Redesigning a minibinder against bacillolysin

The target was bacillolysin from Actinomycetes: MIVHEYGHAVHHAQVPGFGTTPESGAIGEAFGDYLAVAVGTHAAGKYGWPVKADAACVADWDATGYSEAPHCLRRIDGTKTYADREGEVHADGEIWSRALLDIRTSLGARTADRIIVNAQFGFAPDTSFRDAALTTIATAEKMYGSGAAKAVRDAFRAREIPGV

The starting binder was: SLLIILFANEEFSPVLVFKEEDGLMEMDIYDEPFPEVLKKFKDEPGATVVRDEDGNPIGVIIRRD

A model of the two together, with the target as the first chain:
Amino acid sequence: MIVHEYGHAVHHAQVPGFGTTPESGAIGEAFGDYLAVAVGTHAAGKYGWPVKADAACVADWDATGYSEAPHCLRRIDGTKTYADREGEVHADGEIWSRALLDIRTSLGARTADRIIVNAQFGFAPDTSFRDAALTTIATAEKMYGSGAAKAVRDAFRAREIPGV
Amino acid sequence: SLLIILFANEEFSPVLVFKEEDGLMEMDIYDEPFPEVLKKFKDEPGATVVRDEDGNPIGVIIRRD
Repeated sequence: MIVHEYGHAVHHAQVPGFGTTPESGAIGEAFGDYLAVAVGTHAAGKYGWPVKADAACVADWDATGYSEAPHCLRRIDGTKTYADREGEVHADGEIWSRALLDIRTSLGARTADRIIVNAQFGFAPDTSFRDAALTTIATAEKMYGSGAAKAVRDAFRAREIPGV
Repeated sequence: SLLIILFANEEFSPVLVFKEEDGLMEMDIYDEPFPEVLKKFKDEPGATVVRDEDGNPIGVIIRRD
């Protein structure tokens, strides 16, 4: 789980004070979860470590109530859409992290990682999902052109984020 | 400006590195042990060692104008 926490450090370095609202906080949680899965997948492939049976699972190493491994606090391959928001940053983060996973599936790991991390410089500290999604689409267009932008837009549209 | 962020995945490689230069951030994973990566970067101008609640170094953030 430590890699998830690095996501917060990265986001705060890019945008001081990021995550001041429920939607911006959820984006921060989603990035941490995406990063944890991305690093785990890379390490398994690079070092020949056993691949987790459930690669989209975000494990919790905290012993409270969930002692059996592998244990999933959250997943990044979920089916939540914008209408499923609860106002809780971890739960709502599964809306955004599914979009990030779809971008990765569509464009490949390196292209997706670059788009996702560079778009975050353009997020307001209190960004909405809509504004963050539009910024990410624009970043994809600038870096890789209209095909990448379409893939990113499709990922956010699948989450039913309004205005994208 | 320059922003480099280095994180250890526990006590071993890989080390996760985010490096922004000229408005573009790259994410890379180094195969070196974290203590060796820490030695390379902790004394860089603008470096701040990131520590956990127990004071153990878990990363370095390097920021320059």

Every structure and binding outcome here was computed, not measured.

1. Modeling suggested that, upon F7W/S13W, the binder retained about the same affinity. Its Phe7 had only grazed target Tyr6, whereas Trp7 lay against that residue and made a backbone hydrogen bond to it. Position 13 traded a marginal contact with target Trp49 for one with Tyr47. The larger rings brought no clear benefit, so the starting design remained the baseline.

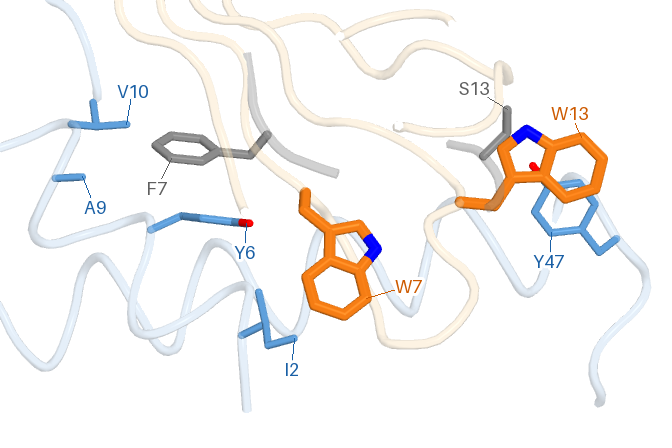
F7W/S13W near target Tyr6 and Tyr47, with old side chains gray, new ones orange and target residues blue. Only one of the repeated predictions is pictured each time, with dashes for its possible hydrogen bonds; the text follows the consensus of the predictions, so the two can differ.

2. The computed call for E26I/M27L/I29V was that binding went sharply down. Binder Glu26 had formed salt bridges with target Arg110 and Arg114, while Met27 rested against target Leu35 and Asp113, and Ile29 against target His42. The variant could not be placed reliably, so the cost of removing a charge could not be separated from that of reshaping two hydrophobic side chains.

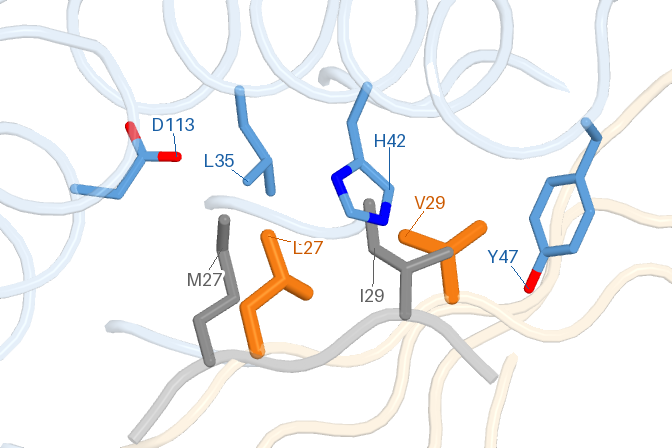
M27L/I29V beside target Leu35, His42 and Asp113.

3. There was reason to expect that L16Y/F18H made binding much weaker. Binder Leu16 had touched target Leu35 and Val39, and Phe18 had nestled among target Val10, Phe31, Leu35 and Val117. No dependable pose emerged, plausibly because both changes on the second strand brought polar groups to a greasy surface.

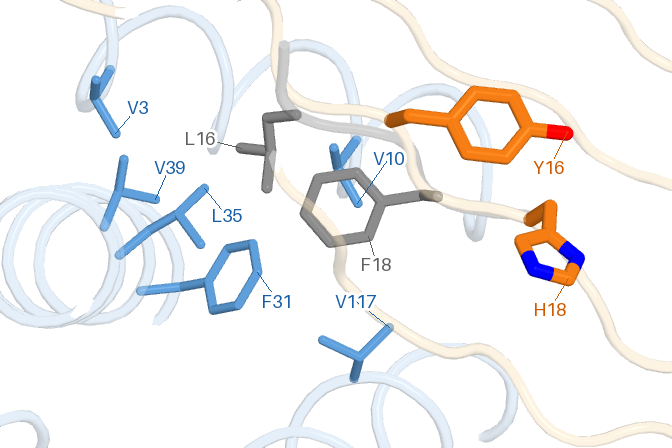
L16Y/F18H among target Val10, Phe31, Leu35, Val39 and Val117.

4. Here F18L/G23N lowered predicted binding, and the binder's placement was uncertain. Leucine kept position 18 hydrophobic but may have filled the space less well than phenylalanine. Replacing Gly23, a loop residue that skimmed target Asn118, could also have strained the turn.

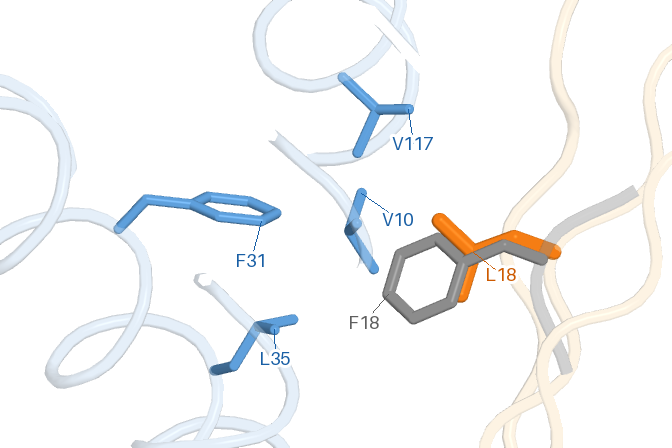
F18L with target Val10, Phe31, Leu35 and Val117.

5. The predicted effect of L6F/P14M on target engagement was a large improvement. On the binder's first strand, Leu6 had lacked a steady partner, but Phe6 settled against target Tyr6 and Ala9. On the second, Pro14 had touched target Ala43 and Tyr47, and Met14 kept Ala43. The ring probably covered the target helix better, and removing proline may have helped the strand, though neither change was tested alone. This became the baseline.

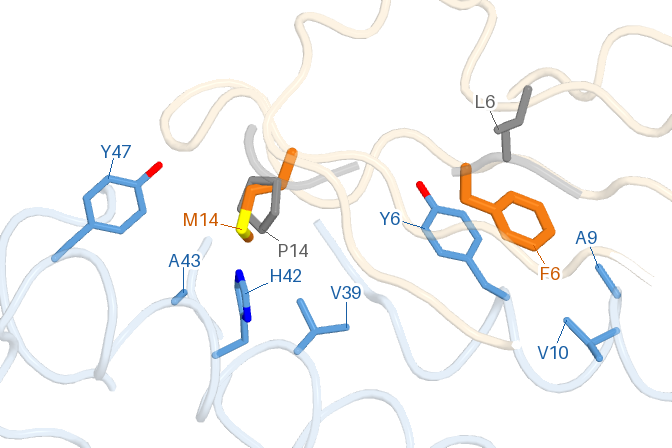
L6F/P14M near target Tyr6, Ala9, Ala43 and Tyr47.

6. Modeling suggested that, with F12V/F18I, the binder lost much of its affinity. Its loop residue Phe12 had leaned on target Tyr47 and Trp49, with a backbone hydrogen bond to Tyr47, while Phe18 covered target Val10, Leu35 and Val117. The variant had no trustworthy pose. Smaller, branched side chains may have been unable to replace those broad rings.

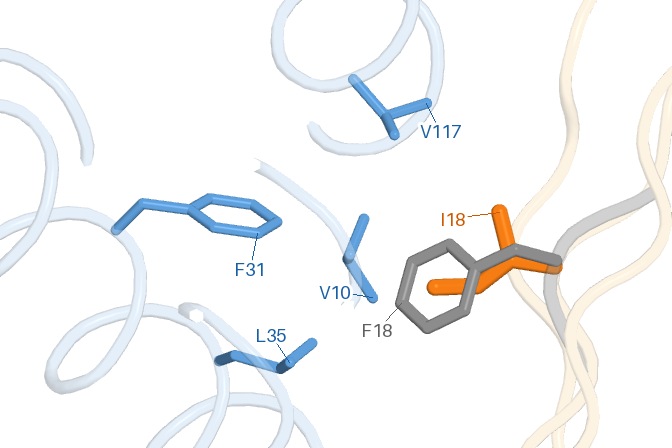
F18I amid target Val10, Phe31, Leu35 and Val117.

7. For F6W/E26D, the prediction was that binding fell steeply. Binder Trp6 kept target Tyr6 and Ala9 and added Val10, and binder Leu24 gained contact with target Arg114. The shorter Asp26 preserved both salt bridges, though it no longer lay along Arg114. These contacts did not explain so large a loss.

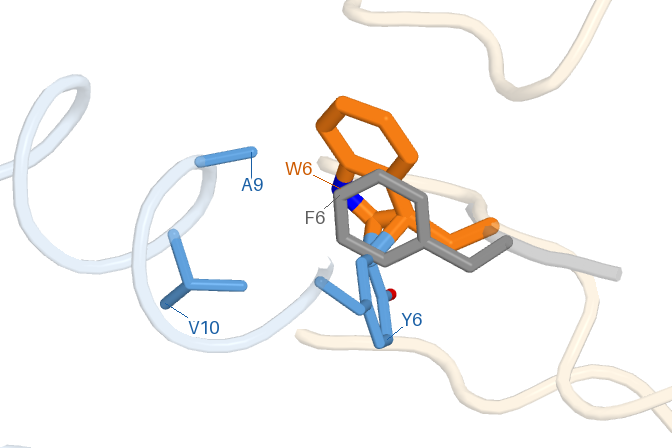
F6W beside target Tyr6, Ala9 and Val10.

8. L2Y/I29V was expected to make binding far weaker. Binder Leu2 had met target Ala13, and Ile29 had sat against target Val39 and His42. As in step 2, a variant containing Val29 could not be positioned with confidence. Isoleucine's extra carbon may have mattered, although the bulky Tyr2 was another suspect.

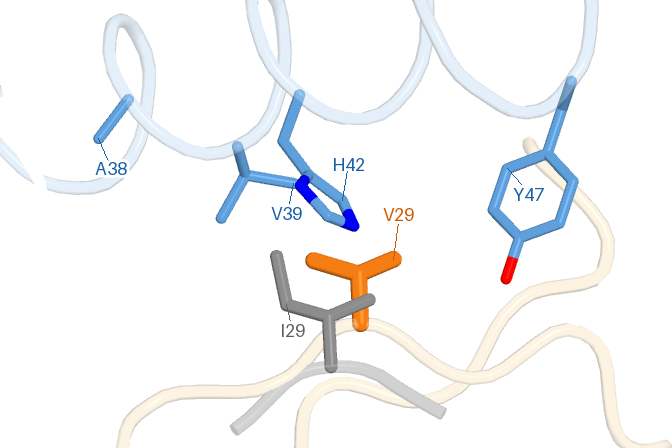
I29V near target Val39, His42 and Tyr47.

9. Here L2N/N9H/M25R greatly lowered modelled binding and left the pose unresolved. Binder Met25 had lain on target Val117 and Phe121, with a backbone hydrogen bond to Asn118, and a charged arginine probably suited that nonpolar patch poorly. However, the step also replaced the leucine touching target Ala13, as well as binder Asn9, which had brushed target Tyr66.

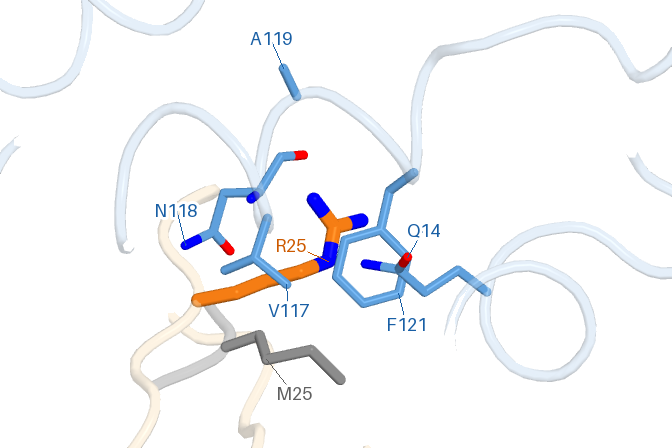
M25R, overlaid on the earlier design's pose, with target Val117, Asn118 and Phe121.

10. The computed effect of M25Y/E26W was a large reduction in engagement. Binder Tyr25 retained the backbone bond to target Asn118 and contact with Phe121, but lost Val117. Trp26 rested on target Arg114 without either salt bridge. Elsewhere, binder Leu24 gained target Met143, and binder Glu20 left target Phe121. Two bulky rings may have fitted this surface less well than the flexible chains they replaced.

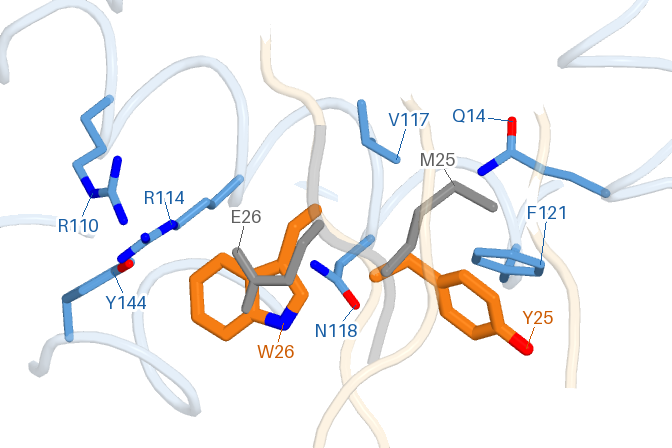
M25Y/E26W facing target Arg110, Arg114, Val117 and Phe121.

11. Modeling indicated that, upon F6L/N9D/M14P, affinity dropped greatly. Binder Leu6 held target Tyr6 but lost Ala9, Pro14 only skimmed target Val39, Ala43 and Tyr47, and Asp9 had no stable partner. Binder Glu26 also lost its bridge to target Arg110, although Met25 gained target Gln14. Since this undid step 5, it supported the value of Phe6 and Met14 together, with N9D a possible contributor to the loss.

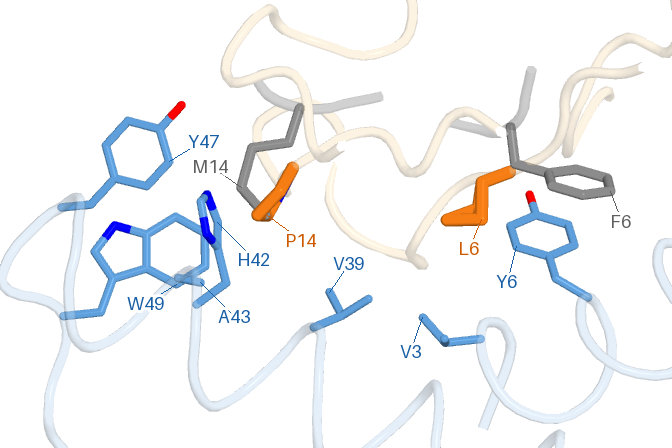
F6L/M14P near target Tyr6, Val39, Ala43 and Tyr47.

12. The call for F6L/E11D/I29H was that predicted binding went far down. Binder Leu6 and Asp11 made no lasting contacts, whereas Phe6 had met target Tyr6 and Ala9, and Glu11 target Tyr66. His29 hydrogen-bonded to target His42 but gave up Val39, and binder Asp28 lost a salt bridge to target Arg110. The new hydrogen bond apparently could not repay those losses.

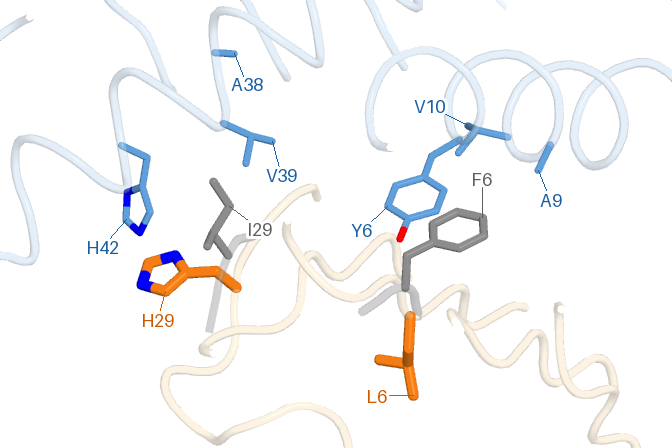
F6L/I29H with target Tyr6, Ala9, Val39 and His42.

13. There was reason to expect that F6I/E11I/M14Q weakened binding. Neither new isoleucine engaged the target steadily, and polar Gln14 exchanged target Ala43 for glancing contacts with His42, Lys46 and Tyr47. Along the binder's first strand, Ile5 and Phe7 gained packing, Leu2 and Ile4 lost it, and Phe7 lost its backbone bond to target Tyr6. The ring at position 6 may have helped seat that strand.

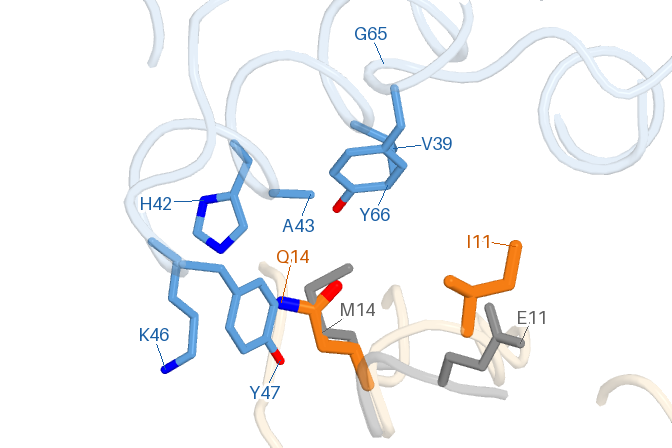
E11I/M14Q near target His42, Ala43, Lys46, Tyr47 and Tyr66.

14. Here A8L/E11A raised predicted binding. Binder Ala8 had scarcely reached target Val3 and Val39, but the longer Leu8 pressed against Val39, plausibly filling a hydrophobic gap. Ala11 gave up target Tyr66. Binder Met14 gained target Trp49, Ile29 gained target Ala43, and Asp28 swapped its bridge to target Arg110 for a hydrogen bond to His42. Although binder Asp31 also lost its salt bridge and packing with target Lys46, this became the baseline.

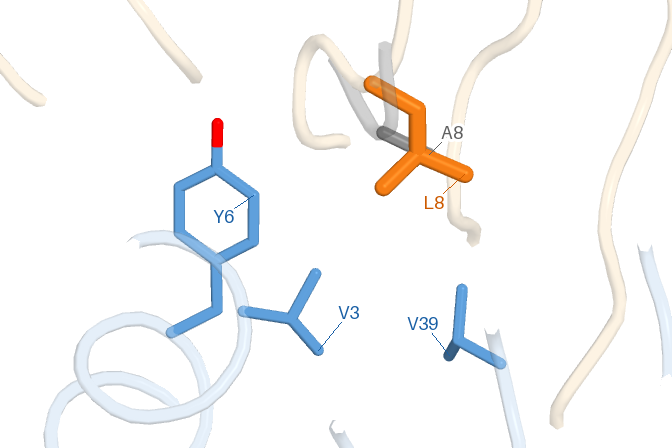
A8L beside target Val3, Tyr6 and Val39.

15. The modelled effect of F6A/L24F was greatly reduced engagement. Binder Phe6 had covered target Tyr6, Ala9 and Val10, while Ala6 hardly reached Tyr6. Phe24 made fuller contact than leucine had with target Arg114, Asn118 and Met143. The pose shifted, with binder Phe12 and Met25 gaining contacts as Leu2, Met14 and Leu16 lost some. A ring added at position 24 seemingly could not replace the one removed at 6.

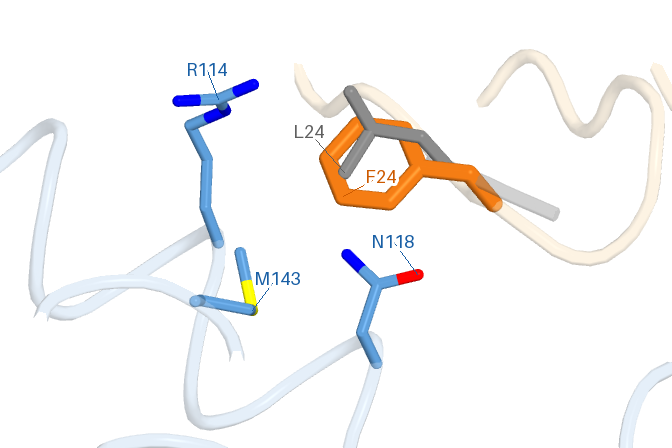
L24F with target Arg114, Asn118 and Met143.

16. Modeling suggested that, upon F7L/E26A/D31I, the binder gained affinity. Its Leu7 kept the backbone hydrogen bond to target Tyr6, which needed no ring. Ala26 surrendered the salt bridges to target Arg110 and Arg114, while Ile31 lay against target Tyr47, which Asp31 had only grazed. A hydrophobic side chain probably suited that aromatic neighbor better, though no change was isolated. All three were kept.

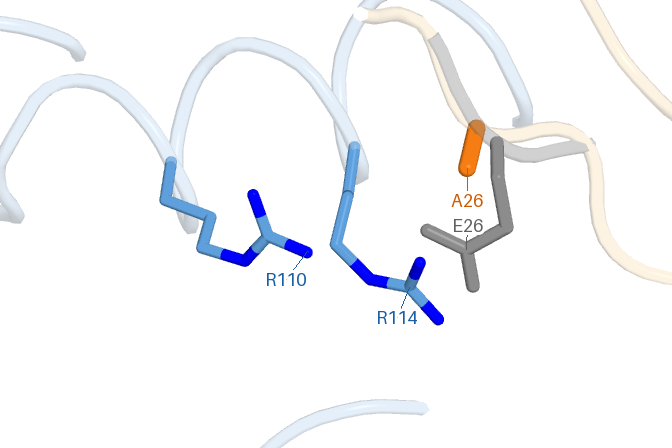
E26A near target Arg110 and Arg114.

The best design carried L6F/F7L/A8L/E11A/P14M/E26A/D31I, from steps 5, 14 and 16, and was predicted to bind far better than the start, with a confidently modelled interface.

Its sequence was: SLLIIFLLNEAFSMVLVFKEEDGLMAMDIYIEPFPEVLKKFKDEPGATVVRDEDGNPIGVIIRRD

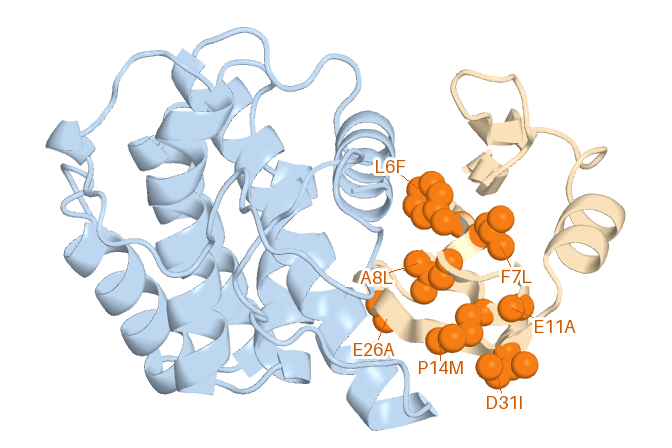
The final complex, with the target pale blue, the binder pale orange and side chains that differ from the start as orange spheres.

Overall, the predictions favored hydrophobic binder strands laid across the target's helices. Phenylalanine was preferred at binder position 6, against target Tyr6, Ala9 and Val10, and at 18, against target Val10 and Leu35. Around these, the favored side chains were nonpolar and medium-sized: Leu8 and Leu16 on target Val39, Met14 on target Trp49, Met25 on target Val117 and Phe121, Met27 on target Leu35, Ile29 among target Val39, His42, Ala43 and Tyr47, and Ile31 on target Tyr47. Backbone hydrogen bonds from binder positions 7, 25 and 29 accompanied this packing, and binder Asp28 supplied polar links to target His42 and Lys46.

The predictions argued against replacing either phenylalanine, shortening Ile29, or putting polar groups at binder positions 14, 16, 25 and 29, while the salt bridges at 26 appeared dispensable. Because every step combined changes, each of these single-position preferences remained an inference.